# Substitutions in a minibinder against a type 1 fimbrial protein

The target is a type 1 fimbrial protein from Enterobacteriaceae.

Target sequence: MKGVISGTGIARLAGCLPLLLTLSASAVNITFDGELLDRPCQIDSASLNQTVQFLERPVKDFQVPPGKGPAEKFSIRLVDCDTSSIWKTVKLKFSGNPEPGMKEKSDWFLRVSGENQGKLAVGLLDTDGVTPLKLGDAHNNRQGTQIEGNTVTLNFKAFVQATPDAIAQKSVQPGEYESVANFELFYE

Starting binder sequence: SEIYFLRLIAHVEVDGKFHDLTLYAIADENGDVRQLRYADRNNPEISDEVYDLVYEQAKVFVKEFINQ

Structure prediction before any mutation:
Amino acid sequence: MKGVISGTGIARLAGCLPLLLTLSASAVNITFDGELLDRPCQIDSASLNQTVQFLERPVKDFQVPPGKGPAEKFSIRLVDCDTSSIWKTVKLKFSGNPEPGMKEKSDWFLRVSGENQGKLAVGLLDTDGVTPLKLGDAHNNRQGTQIEGNTVTLNFKAFVQATPDAIAQKSVQPGEYESVANFELFYE
Amino acid sequence: SEIYFLRLIAHVEVDGKFHDLTLYAIADENGDVRQLRYADRNNPEISDEVYDLVYEQAKVFVKEFINQ
């Protein structure tokens, strides 16, 4: 008959402490000290929340292939960069709501709001001014930009394009449209 | 949306022998690590297993440090 463990059976419960012997990292002791550092660059205030305006275009421009408006330049300016830090490269990634109406190209286009939602979308051009930039991909063909001076200027373009179905149906209509892109910096 | 940049020194005792390992971290305002790197991994007396253990514990330290 198995007995019940009682008070001094706590010392026999020290035998239950061999469960600590199941720990596989028993020979290592680790403590940390930490120090806050300054960030490698600051984002220029004009770049934090900027608006890119597209020129007004006739609806007909979006009813015939390629259904694309002119690209508009914009920049994200980084200032007060520390060239002596461990972080030598800055990578910028855009994010936002992709446009499913672009089908296989959906991740290269931001969804717009307004009367032309699902009919127009906003694309981004990488820092070479010509290569489409995928949402979530780092700029400069995923290579980013080296921090070689106190200022880093990242030059992009944005453009408006009609979805394939909107071109086929000639369904783009007059109206304002708006999209939101967020960006985030990564340091390597 | 604040981002914190940290330098860490891990004081590691392995079988009675002491080492200092330097790490660099980027964490968000909640203390969640977005990036964590060793300054180098050149100490021949530190196994890959110990480097990995220190790395995982460094994430915990960063979270506690930011939230204190």

All structures and effects on binding described here are computed predictions, not measurements.

## Step 1: Y4K

Y4, on the binder's first strand, rests against target L36. With lysine here, the design is predicted to bind better and becomes the parent. K4 still lies against L36, presumably through its aliphatic stem, so the ring seems dispensable, though the contacts do not explain the gain.

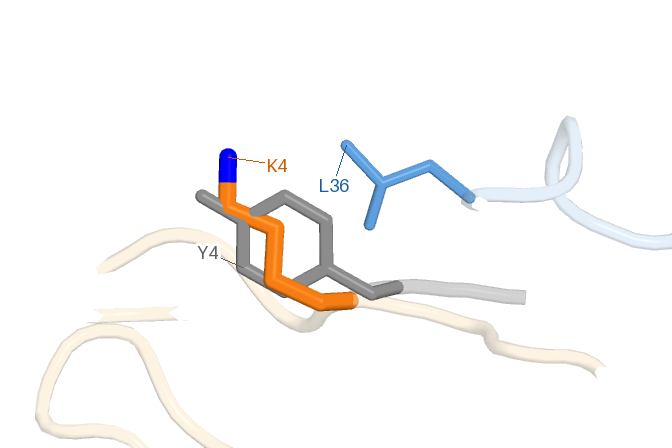
Y4K beside target L36, with the old side chain in gray, the new one in orange and the target in blue. These views use one predicted model apiece and draw its polar contacts as dashes; only those that persist from model to model count as bonds in the text.

## Step 2: Q35R

Q35, on the binder's third strand, hydrogen-bonds to target W87 and the backbone of target Y187. Arginine underperforms in silico and is dropped. It lies against target W87 and E188 and forms a salt bridge with the latter, which in this parent apparently fails to repay the lost hydrogen bonds.

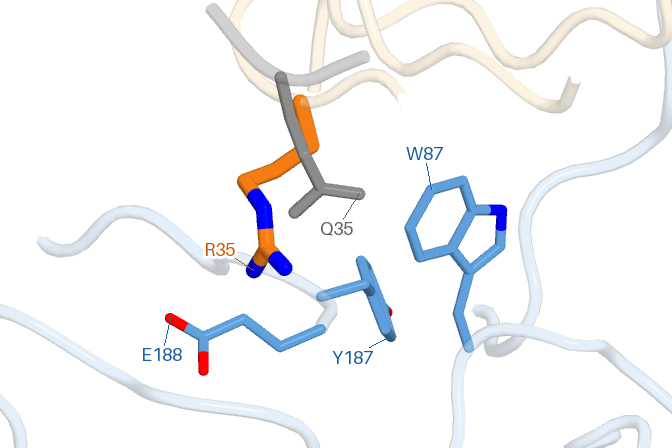
Q35R with target W87, Y187 and E188.

## Step 3: F5Y+R37V

Binder F5, on the first strand, sits among target L37, R39, P40, W87 and Y187, while binder R37, on the third, hydrogen-bonds to the backbone of target I86. The pair scores far below the parent.

Y5 gains a hydrogen bond to the Y187 backbone but loses its packing against L37, R39 and P40. V37 only grazes I86, and binder Q35 loses its bond to Y187. Either substitution could be responsible.

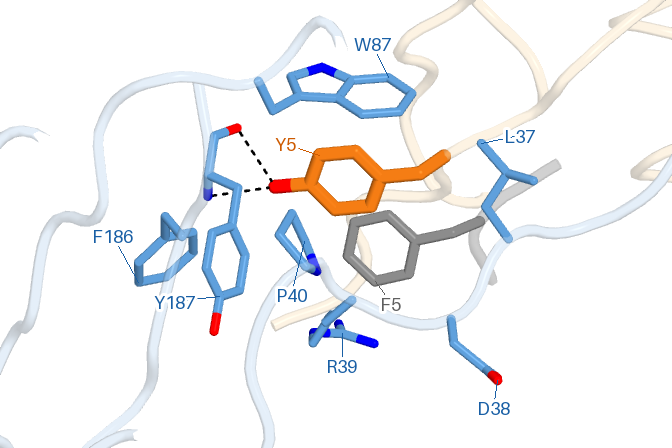
F5Y among target L37, R39, P40, W87 and Y187.

## Step 4: A39K

Binder A39 sits in a loop, just within reach of target I86. Lysine leaves predicted binding about the same, so alanine stays. The longer side chain makes no more of I86, suggesting a peripheral position.

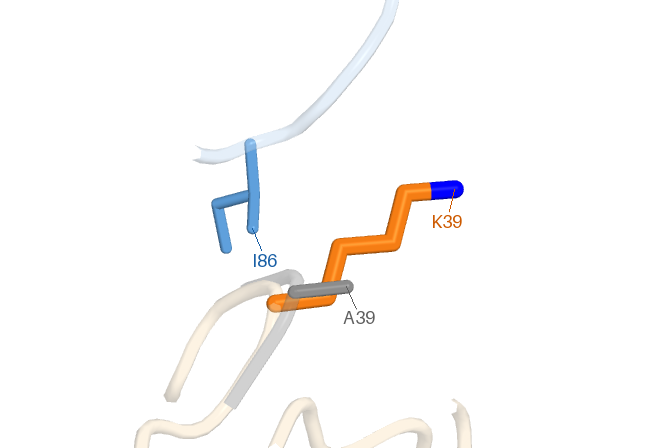
A39K near target I86.

## Step 5: L8V+I26Q

L8, on the binder's first strand, brushes target D33 and G34, and I26, on the second, leans on target W87. Together the substitutions are computed to be favorable, and both are carried forward.

V8 now meets target F32, while Q26 keeps W87 and adds a hydrogen bond to the backbone of target Y187. Binder V14 also picks up target V28, although K4 slips off L36. Valine's preference for strands and the new polar bond are both plausible contributors.

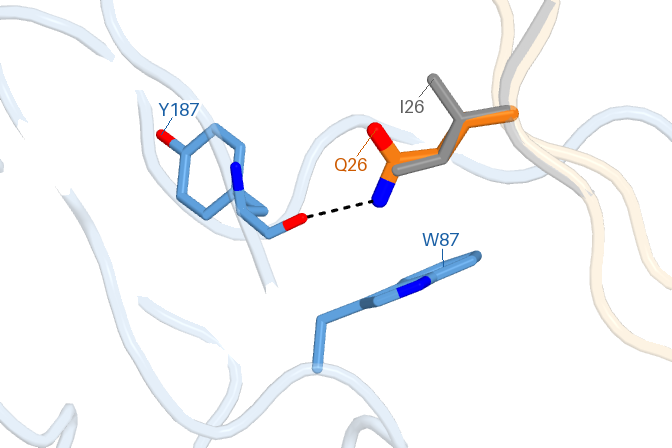
I26Q with target W87 and Y187.

## Step 6: R34V

In the parent, R34 on the binder's third strand makes only glancing contact with target F186. The valine variant is predicted to bind worse and is set aside. V34 has no steady partner, though binder S1 gains a hydrogen bond to target E184 and Q26 settles against Y187. R34 forms a salt bridge with E184 in the starting design, so losing its charge may matter.

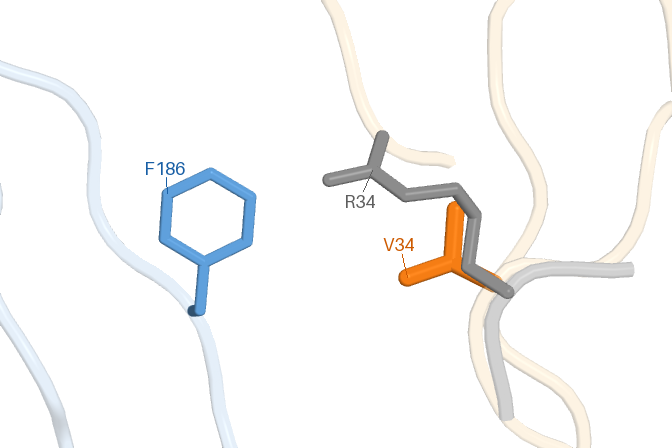
R34V near target F186.

## Step 7: F5Y

This time binder F5 changes alone, within its cluster of target L37, R39, P40, W87 and Y187. The design underperforms by a wide margin in silico. Tyrosine keeps all these neighbors and the backbone bond to L37, so the contacts offer no explanation. A hydroxyl may be costly to bury here, and it could account for much of the loss in step 3.

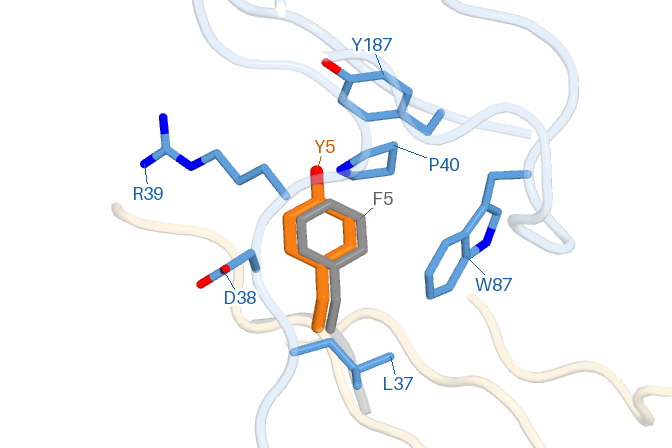
F5Y with target L37 through P40, W87 and Y187.

## Step 8: Q35R+R37K

Binder Q35 hydrogen-bonds to target W87 and Y187, while binder R37 now only skims target I86, W87 and E188. This pair scores above the parent and is kept.

R35 again lies on W87 and forms a salt bridge with E188, and K37 settles against I86 and W87. Q35R alone is computed to be unfavorable in step 2, so context seems to matter. The slimmer lysine may accommodate R35, or Q26, acquired since, may supply the bond to Y187 that Q35 gives up.

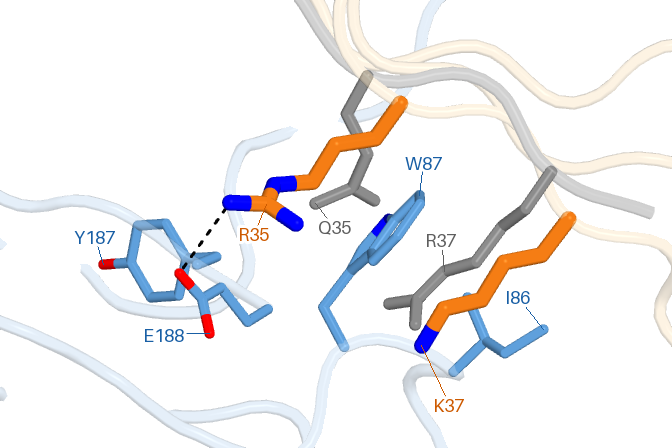
Q35R+R37K with target I86, W87, Y187 and E188.

## Step 9: V8A+Q26F

Binder V8 contacts target F32, and binder Q26 touches target W87 and bonds to the Y187 backbone. Replacing both gives a design predicted to bind far worse. A8 scarcely reaches F32, and F26 lies against W87 and Y187 but cannot make the hydrogen bond. Either loss could matter, and this step does not separate them.

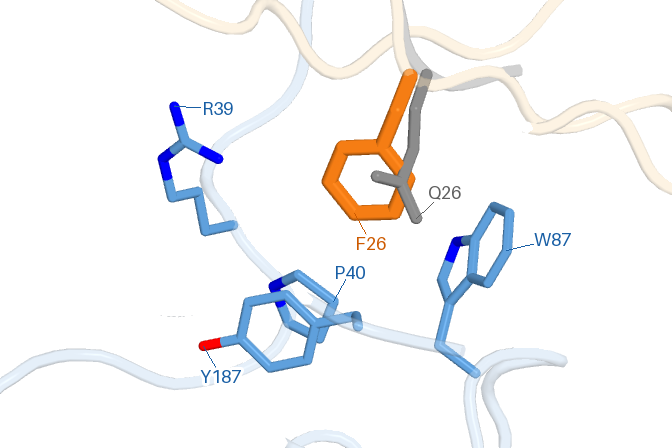
Q26F with target R39, P40, W87 and Y187.

## Step 10: F5Y+V8L

Binder F5 occupies its site between target P40, W87 and their neighbors, and V8 rests on target F32. The combination is computed to be unfavorable. Y5 retains the contacts of phenylalanine, whereas L8 gives up F32 and binder V12 loses target I30. Given step 7, tyrosine alone could explain the drop, leaving leucine's effect uncertain.

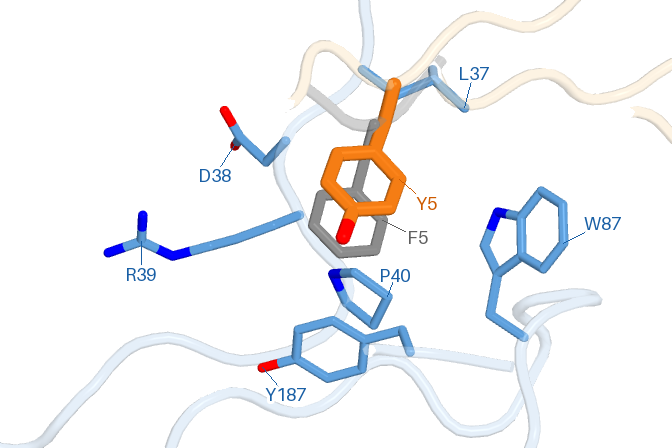
F5Y surrounded by target L37, D38, R39, P40, W87 and Y187.

## Step 11: L53V

L53, on the binder's helix, lies against target I30. Valine scores about level with the parent and is not adopted. It hardly reaches I30, which suggests that this contact contributes little.

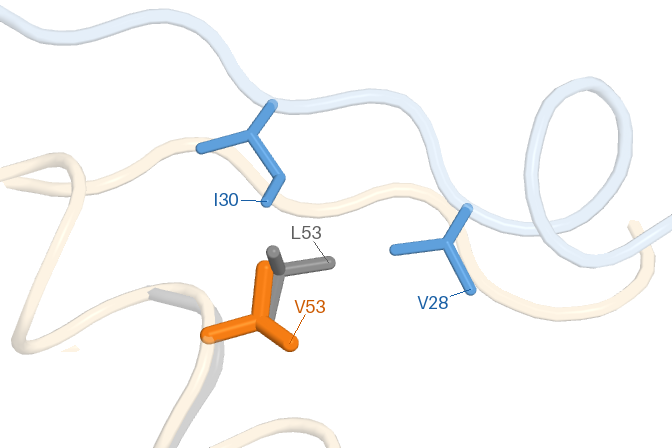
L53V near target V28 and I30.

## Step 12: E13I+L36G

Binder E13, on the first strand, pairs its backbone with target N29, and binder L36, on the third, grazes target W87. Predicted binding is essentially unchanged, and the parent stays. I13 keeps the backbone bond and adds packing against N29, while G36 remains marginal to W87. At position 13 the main chain probably matters most.

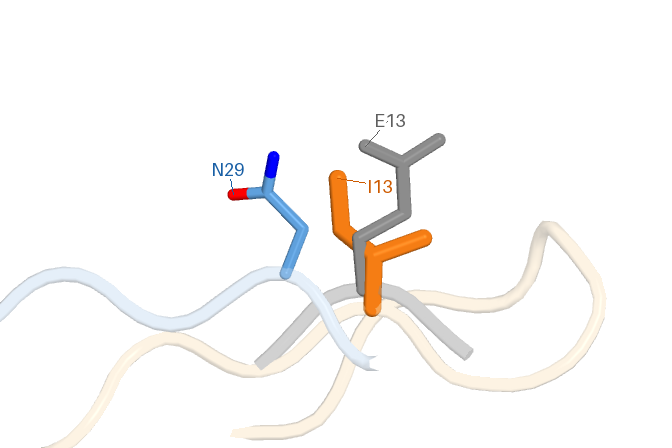
E13I beside target N29.

## Step 13: Y24E

Y24, on the binder's second strand, contacts target L37, I86 and W87. Glutamate is computed to be neutral and is not retained. It reaches the same residues and hydrogen-bonds to W87, perhaps offsetting the cost of placing a charge beside nonpolar groups.

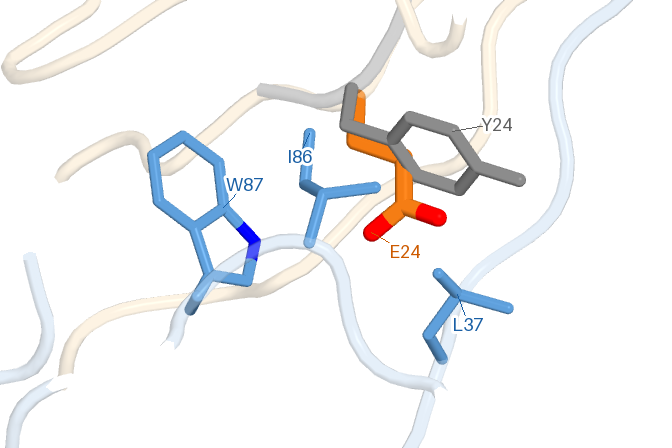
Y24E with target L37, I86 and W87.

## Step 14: H11Q

Binder H11, on the first strand, pairs with and leans on target T31, and hydrogen-bonds to target D33. Glutamine performs much like the parent in silico, so histidine remains. Only the backbone bond to T31 survives, implying that the side-chain contacts are expendable.

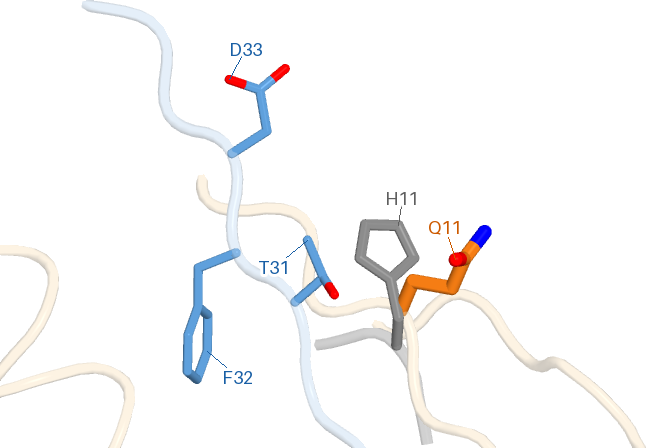
H11Q with target T31, F32 and D33.

## Step 15: F61N+F65W

On the binder's helix, F61 covers target F32, D33 and G34, and F65 covers target G34 and L36. The pair scores about the same as the parent and is left out. N61 keeps only F32, W65 keeps only L36, and binder V54 loses F32. This part of the helix appears tolerant, though opposing effects could cancel.

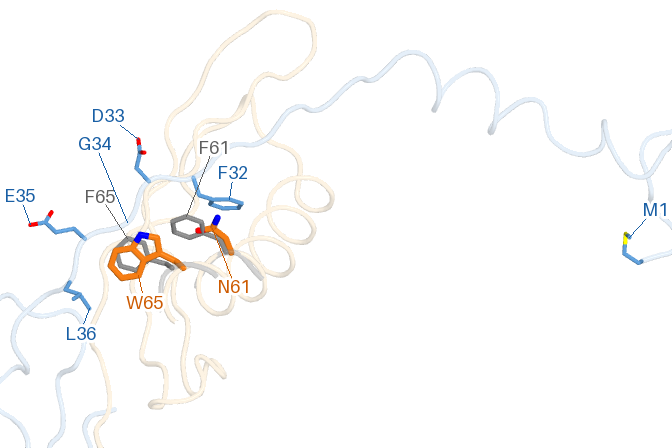
F61N+F65W with target F32 through L36.

## The final design and what the target wants

The best design carries Y4K+L8V+I26Q+Q35R+R37K. It is predicted to bind far better than the start, with a confidently modelled interface.

Final binder sequence: SEIKFLRVIAHVEVDGKFHDLTLYAQADENGDVRRLKYADRNNPEISDEVYDLVYEQAKVFVKEFINQ

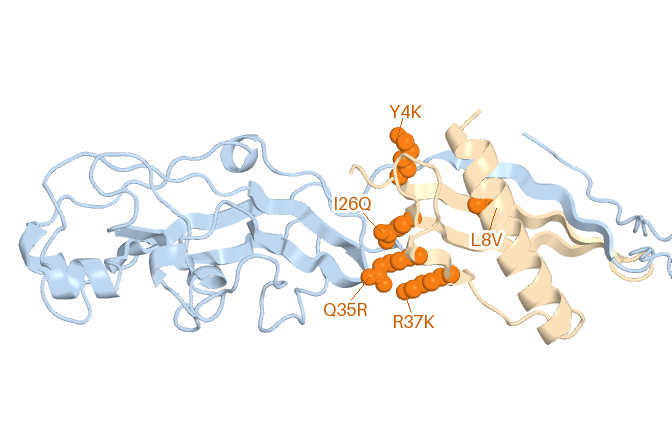
The final complex, with the target in pale blue, the binder in pale orange and side chains that differ from the start as orange spheres.

The predictions favor a binder strand that pairs with target N29 through L37, using backbone bonds from binder positions 5, 7, 9, 11 and 13, with a helix covering target I30, F32 and L36. The clearest side-chain preference is phenylalanine at binder position 5, where every tyrosine variant scores lower.

Around target W87, Y187 and E188, they favor long polar side chains that also pack: binder Q26, supported together with V8 against target F32, and R35 together with K37. Lysine is preferred to tyrosine at binder position 4. Besides F5Y, the predictions argue against R34V, V8A+Q26F, and Q35R in a binder that still has I26 and R37. The substitutions tried at binder positions 11, 13, 24, 36, 39, 53, 61 and 65 make little computed difference.